A nanobody against an XRE-family transcriptional regulator

The surface covered by the nanobody was a patch of helices and adjoining loops on an XRE-family DNA-binding transcriptional regulator from Flavobacteriaceae. It mixed aliphatic side chains with lysines and acidic residues. All structures and binding effects described here were computed, and would need to be confirmed by experiment.

Target sequence: MNIIRLKEVLKKKGVTGKELAEKVGVTAGSISNISNGSIPRSETLVKIAQALDVDIRELFVSTKKNKTDNEKLKDAVRNIQEVISSNE

Starting nanobody: QVQLVESGGGLVQAGGSLRLSCAASRRAFVLAPMAWFRQAPGKEREFVAKIGASGGTTTYGDSVKGRFTISRDNAEYLVYLQMDSLKPEDTAVYYCAALDFSYGPSGRTYRTYWGQGTQVTVSS

Backbone model:
Amino acid sequence: MNIIRLKEVLKKKGVTGKELAEKVGVTAGSISNISNGSIPRSETLVKIAQALDVDIRELFVSTKKNKTDNEKLKDAVRNIQEVISSNE
Amino acid sequence: QVQLVESGGGLVQAGGSLRLSCAASRRAFVLAPMAWFRQAPGKEREFVAKIGASGGTTTYGDSVKGRFTISRDNAEYLVYLQMDSLKPEDTAVYYCAALDFSYGPSGRTYRTYWGQGTQVTVSS
């Protein structure tokens, strides 16, 4: 199972694996292996995220569901109610 | 090959606006934070604005906050500086800069590449 989104992030940013490898100081082969699901050391992940100017969490697939519009509305209503109550 | 070419400078009345452009080579632009600096005669070069490689993070010098806006077009390798509410003290040569990072044997190495500059003159 590949939990790394590096191939997708590189495509979205129009950046080649070779260009990223040069910025990070690793081989292009290392970047290819990571794109195919190899999990590098944390130091390498941080360098990749910094070079791409993204939050490190963007390099991983999400394990959580996105909130629905209804759930977003419920959260907004609760926050308003909490503000009103604190002013009373 | 690293190239940065500014354009859009000129003469403008106080209170007016100008938009500066910086055309960059791919090598200067890809994965690089970009910045604008300015230098008035007899003064040191002053930081104006910086934008992260993704375009999401911007930082401004105190003297230009709220008046200037930096942006980038990553598809065309362009950086812009929108300058509004211009004042005579904004008169300077404006420089585009690429803030390059790489990892070498001793850790992260920094290099700044500079354009040739474009003159902005704000008359009262």

Residues were numbered sequentially along each chain, without an antibody numbering scheme. Each variant was made from the current lead, initially the starting nanobody, and compared with it.

The first variant carried Ser54Gly in CDR2, where the serine had packed against target Asp53 and made several hydrogen bonds to it. With this change, predicted binding was essentially unaltered, and the lead was retained. Glycine kept only a hydrogen bond from its backbone to Asp53, suggesting that the serine side chain contributed little overall.

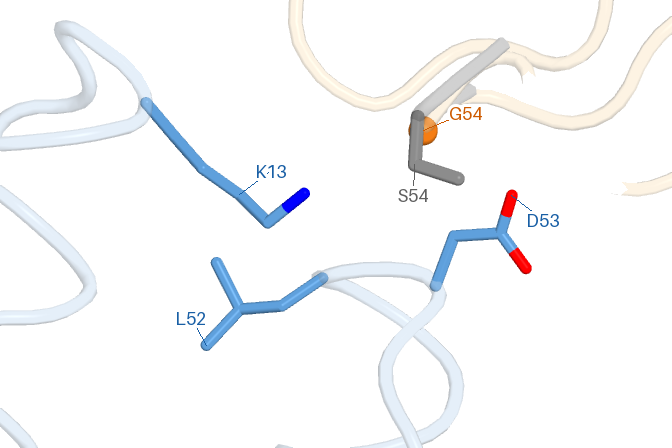
Ser54Gly near target Lys13, Leu52 and Asp53, with the old side chain in gray, the new one in orange and target residues in blue. In every panel, a dashed line is a polar contact in that particular model; the discussion ignores those that don't recur across predictions.

Arg26His replaced a CDR1 arginine that formed a salt bridge with target Glu19 and a hydrogen bond to the backbone of target Gly14. Modeling suggested looser binding, and the change was dropped. The variant could not be placed reliably on the target. Histidine is shorter and mostly uncharged, so it probably could not reproduce either interaction.

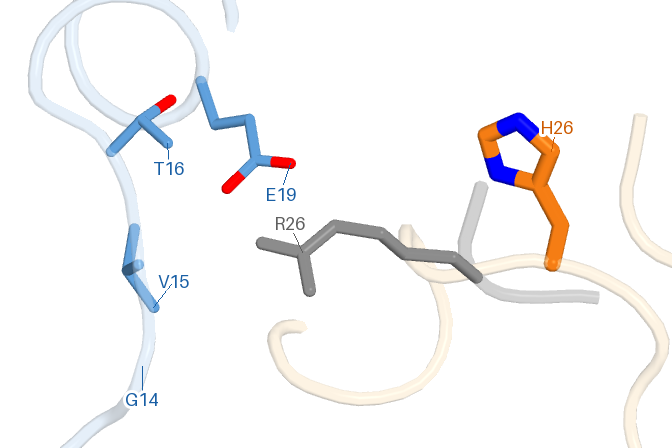
Arg26His beside target Gly14, Val15, Thr16 and Glu19.

Leu31Asp altered a CDR1 leucine that lay against target Val15, Leu20, Lys23 and Leu52. This change was predicted to hinder binding severely and was discarded. No dependable binding geometry emerged. A likely reason was the cost of removing water from a carboxylate in a largely nonpolar patch.

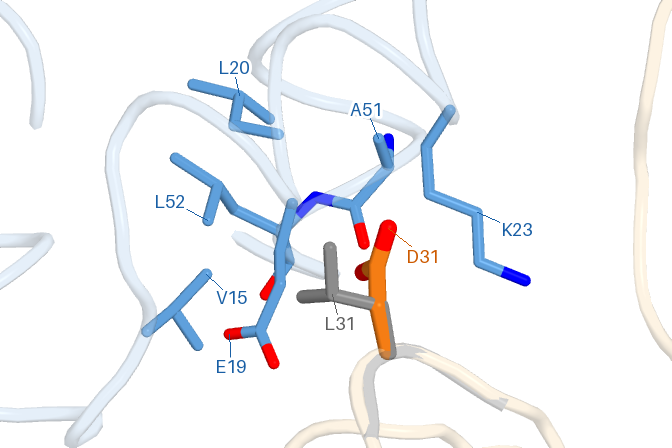
Leu31Asp laid onto the earlier design's pose, among target Val15, Leu20, Lys23 and Leu52.

Ala53Phe enlarged a CDR2 residue that touched target Asp53 and hydrogen-bonded to it through the backbone. It made for a better predicted binder and became the current lead. Phenylalanine kept the hydrogen bond and packed against target Lys13 and Val15, apparently covering nonpolar surface beyond the reach of alanine.

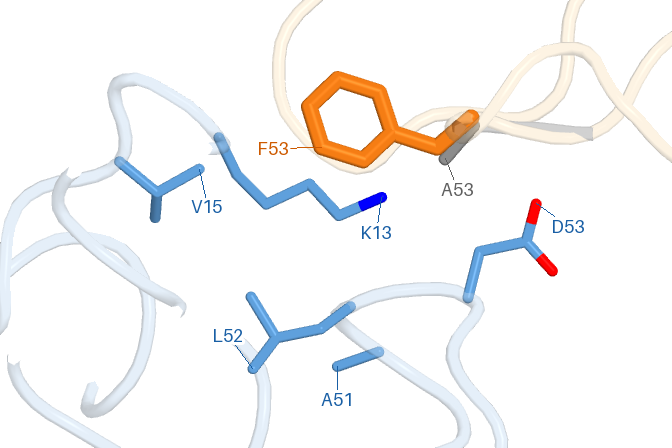
Ala53Phe with target Lys13, Val15, Leu52 and Asp53.

Arg27Phe in CDR1 was combined with Asp100Leu in CDR3. Arg27 had no persistent target contact, whereas Asp100 formed a salt bridge with target Lys23. When the pair was introduced, predicted binding weakened sharply, and neither change was kept. The position of the nanobody became uncertain. Loss of the salt bridge was a plausible cause, although the two changes were not tested separately.

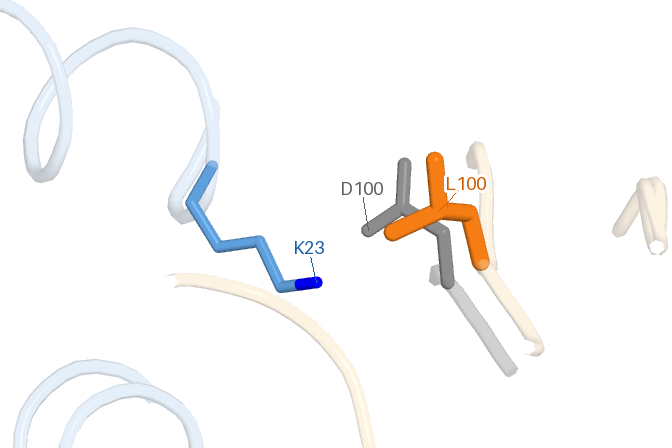
Asp100Leu laid onto the earlier design's pose, next to target Lys23.

Phe53Trp put a larger ring in place of the one resting on target Lys13 and Val15. The modeled complex indicated looser binding, so phenylalanine stayed. Tryptophan kept the backbone hydrogen bond and touched target Val15, Leu52 and Asp53, but not Lys13, while binder Ser102 lost contact with target Lys23. The bulkier ring may have shifted the way the nanobody sat.

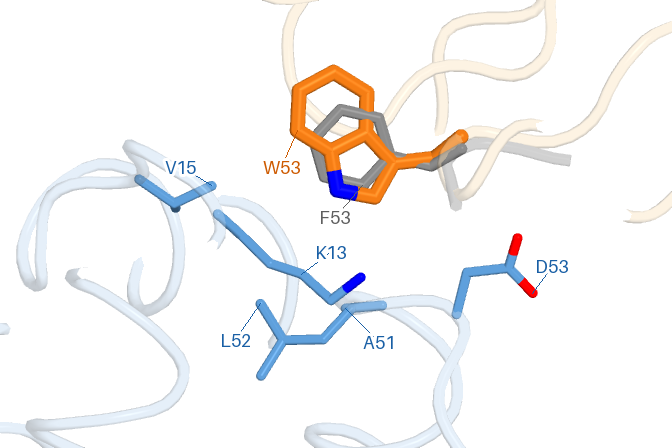
Phe53Trp with target Lys13, Val15, Leu52 and Asp53.

Tyr103Phe removed the hydroxyl from a CDR3 tyrosine that packed on target Val24 and Lys47, hydrogen-bonded to target Gln50 and made a backbone-to-backbone hydrogen bond with target Lys23. The change was predicted to help binding and was carried forward. Phenylalanine made neither hydrogen bond but lay against Val24, Lys47 and Gln50. Nonpolar packing appeared to matter more here, perhaps because the hydroxyl did not repay the cost of leaving water.

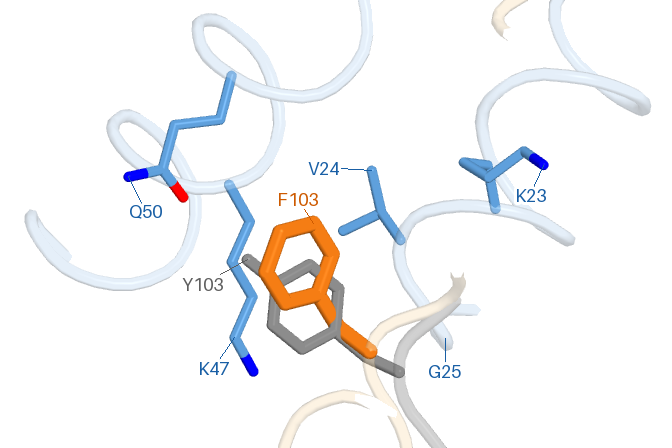
Tyr103Phe beside target Lys23, Val24, Lys47 and Gln50.

Arg26Leu placed an aliphatic residue where the binder's arginine engaged target Gly14 and Glu19. The result was a much worse predicted binder, which was set aside. As with histidine, no reliable pose was found. Leucine offers neither a charge nor a side-chain hydrogen-bond donor, so both replacements pointed to a need for a long, positively charged group.

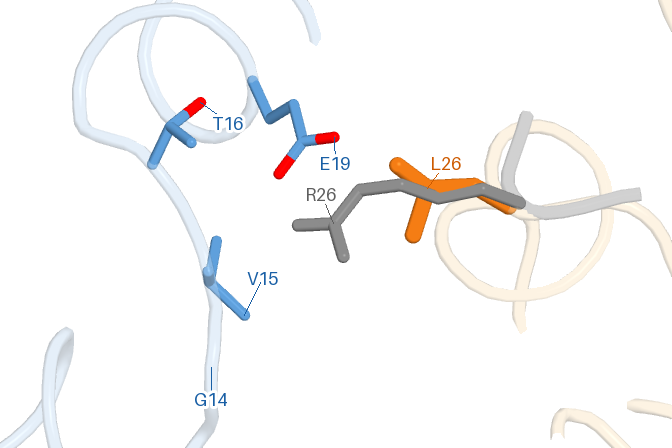
Arg26Leu laid onto the earlier design's pose, near target Gly14 and Glu19.

Phe103Tyr was paired with Arg108Pro, also in CDR3. Phe103 had packed on target Val24, Lys47 and Gln50, and Arg108 had only grazed Gln50. Introducing both weakened predicted binding, and the lead stood. Tyrosine regained the backbone hydrogen bond with target Lys23 and still touched Val24 and Lys47, but not Gln50, while proline made no lasting contact. This agreed with the earlier preference for phenylalanine, though proline may also have constrained the loop.

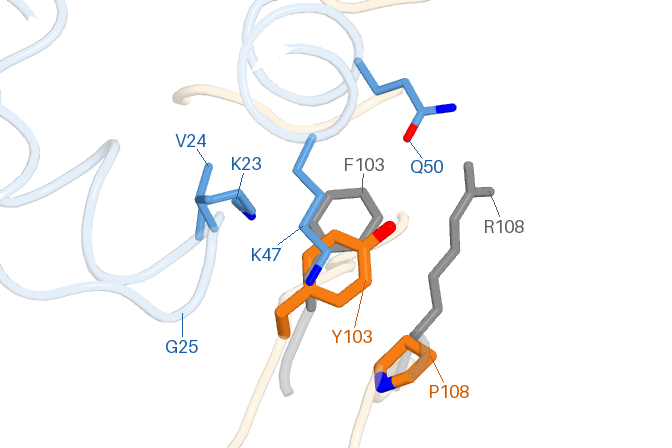
Phe103Tyr and Arg108Pro, with target Lys23, Val24, Lys47 and Gln50.

Phe53Leu and Ser102Arg together replaced the ring on target Lys13 and Val15 and a CDR3 serine that brushed target Lys23. Modeling indicated far looser binding, and both were dropped. Leucine touched only target Asp53, and arginine packed against Lys23, bringing two positive charges close together. Binder Leu31 gained a backbone hydrogen bond to Lys23, but binder Val30 and Ser54 lost their packing on Val15 and Asp53, respectively. Reduced packing, charge repulsion or both could have been responsible.

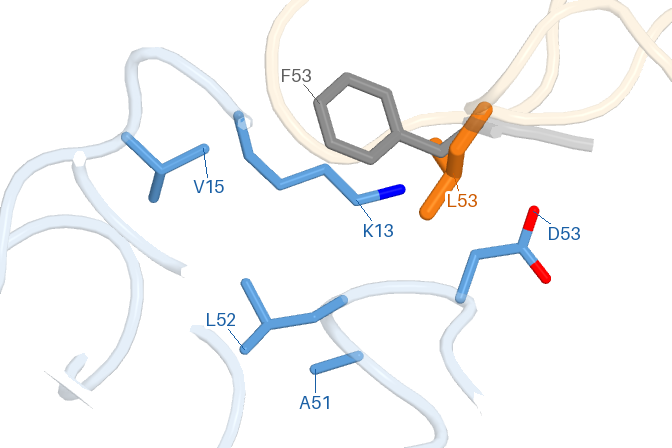
Phe53Leu with target Lys13, Val15, Leu52 and Asp53.

Ser54His enlarged the binder serine that hydrogen-bonded to target Asp53. It was predicted to hinder binding greatly and was not adopted. Histidine packed on target Lys13 and Asp53, added a hydrogen bond to Lys13 and kept the backbone one to Asp53, while binder Val30 moved from target Val15 to Glu19. These contacts did not readily explain the loss. Since glycine had been tolerated, the extra bulk may have displaced the neighboring loops.

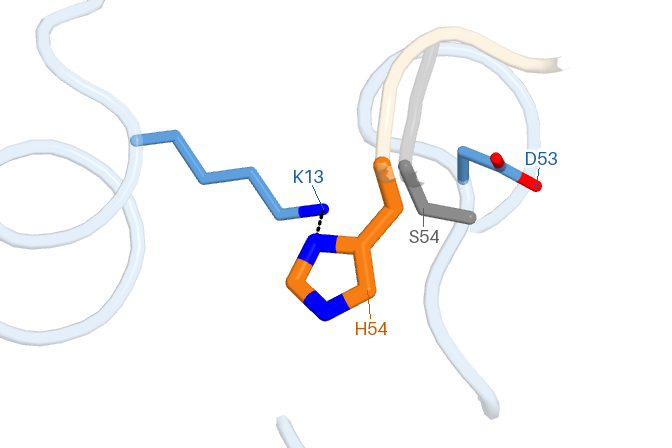
Ser54His beside target Lys13 and Asp53.

Leu31Ile and Phe103Ile changed two binder residues, the first lying on target Val15, Leu20, Lys23 and Leu52 and the second on target Val24, Lys47 and Gln50. The pair made for a far worse predicted binder and was discarded. Ile31 touched Val15, Lys23 and Ala51 but missed Leu20 and Leu52. Ile103 kept Val24 and Lys47 and made the backbone hydrogen bond with Lys23, but lost Gln50. The shorter reach of isoleucine may have left gaps, although neither change was isolated.

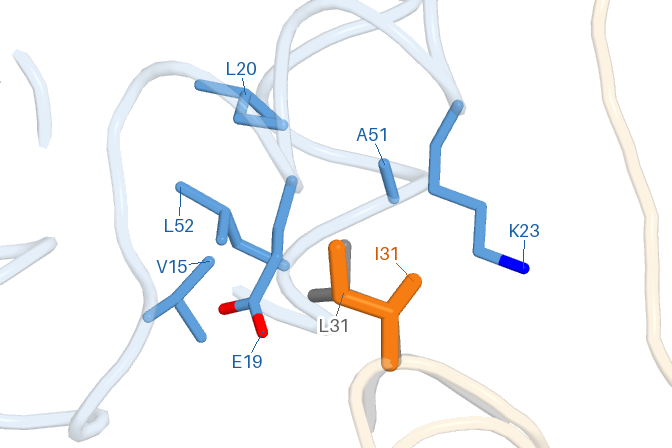
Leu31Ile among target Val15, Leu20, Lys23, Ala51 and Leu52.

Leu31Phe, at the same leucine on target Val15, Leu20, Lys23 and Leu52, was combined with Arg111Lys at a CDR3 position with no stable target contact. With both introduced, predicted binding improved, and this variant became the current lead. Phe31 packed on target Val15, Glu19, Leu20, Lys23 and Ala51, while Lys111 likewise made no stable contact. Binder Phe53 gained target Leu52 and Asp53, and binder Phe103 gained Ala51, although binder Val30 lost Val15. Fuller packing by the new ring was the likelier explanation, but a contribution from the lysine could not be excluded.

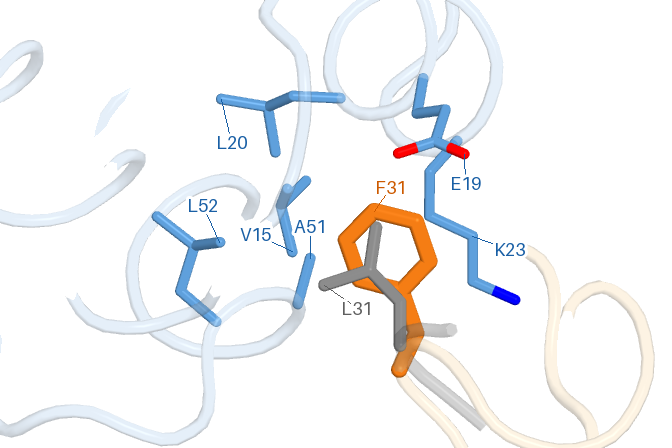
Leu31Phe among target Val15, Glu19, Leu20, Lys23, Ala51 and Leu52.

Phe101Glu replaced a CDR3 ring that packed on target Lys23 and Ala51 and whose backbone hydrogen-bonded to Lys23. The modeled complex suggested much looser binding, and phenylalanine was retained. Glutamate preserved only the backbone hydrogen bond, with no salt bridge to the lysine, and binder Phe103 lost target Gln50 and Ala51. The ring at position 101 therefore seemed both to cover the target and to support nearby packing.

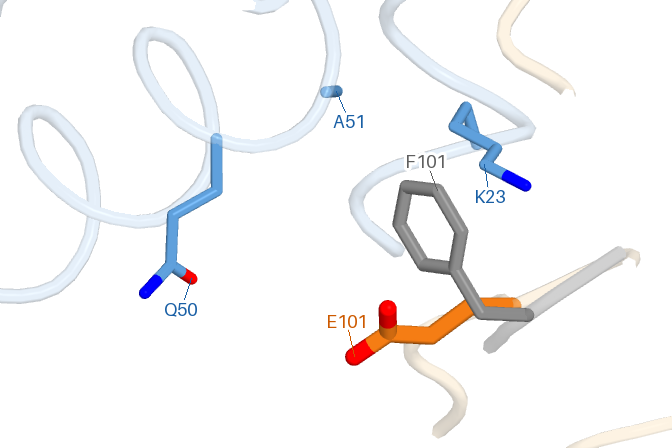
Phe101Glu with target Lys23, Gln50 and Ala51.

Ala28Thr altered a CDR1 residue that had no regular contact with the target. The change was predicted to be about neutral for binding, and the lead was unchanged. Threonine also formed no lasting contact, consistent with a position outside the interface.

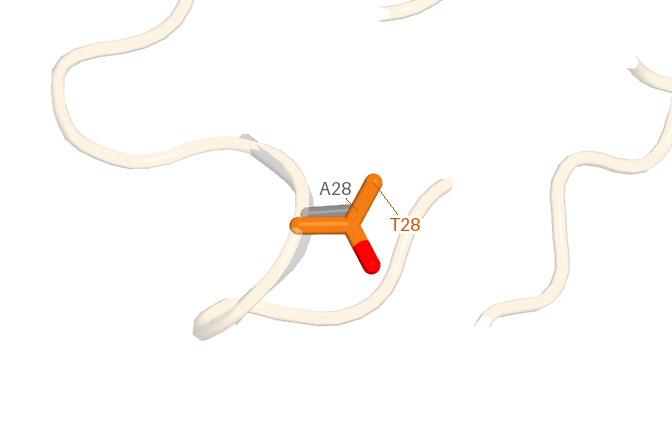
Ala28Thr, with no target residue close enough to be drawn.

Phe53Leu was tested alone, replacing a binder residue that by then packed on target Lys13, Val15, Leu52 and Asp53. It made for a far worse predicted binder and was not kept. Leucine touched only Asp53 and lost the backbone hydrogen bond, while binder Phe31 lost target Leu20 and binder Phe101 lost target Ala51. This change was thus damaging even without Ser102Arg, suggesting that the site needed the shape of a phenyl ring as well as a nonpolar group.

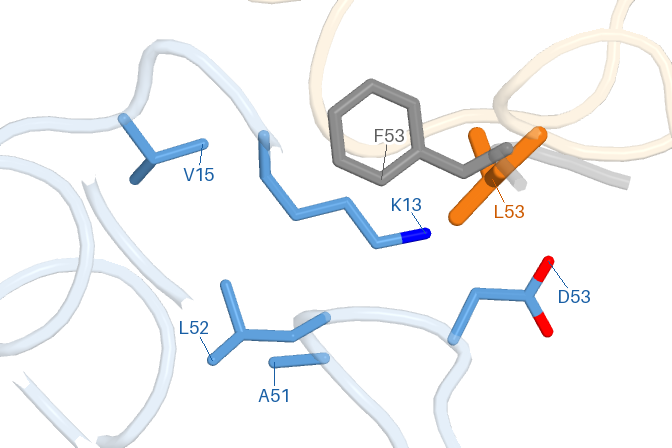
Phe53Leu with target Lys13, Val15, Ala51, Leu52 and Asp53.

The best design overall carried Leu31Phe, Ala53Phe, Tyr103Phe and Arg111Lys. Its predicted binding was far better than that of the starting nanobody, and its interface was modeled with confidence.

Final nanobody: QVQLVESGGGLVQAGGSLRLSCAASRRAFVFAPMAWFRQAPGKEREFVAKIGFSGGTTTYGDSVKGRFTISRDNAEYLVYLQMDSLKPEDTAVYYCAALDFSFGPSGRTYKTYWGQGTQVTVSS

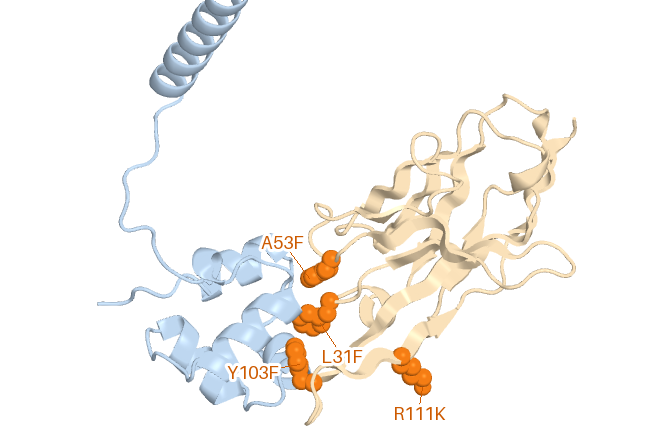
The whole final complex, with the target in pale blue, the binder in pale orange and side chains that differ from the start as orange spheres.

Taken together, the predictions favored a core of binder phenylalanines. Phe31 covered the target patch around Val15 and Leu20, Phe53 spanned target Lys13, Val15, Leu52 and Asp53, Phe101 lay on target Lys23 and Ala51, and Phe103 on target Val24, Lys47, Gln50 and Ala51. The support for Phe31 came from a paired change. Around this core, the predictions favored binder Arg26 for target Glu19 and the Gly14 backbone, a small residue at binder position 54 beside target Asp53 and, less certainly, binder Asp100 opposite target Lys23.

The predictions argued against acidic residues at binder positions 31 and 101, leucine or tryptophan at 53, histidine at 54, tyrosine at 103, and histidine or leucine at 26. Isoleucine at 31 and 103 and arginine at 102 were also suspect, although seen only in combination. Overall, this surface appeared to reward well-fitted aromatic packing flanked by complementary charges more than additional hydrogen bonds.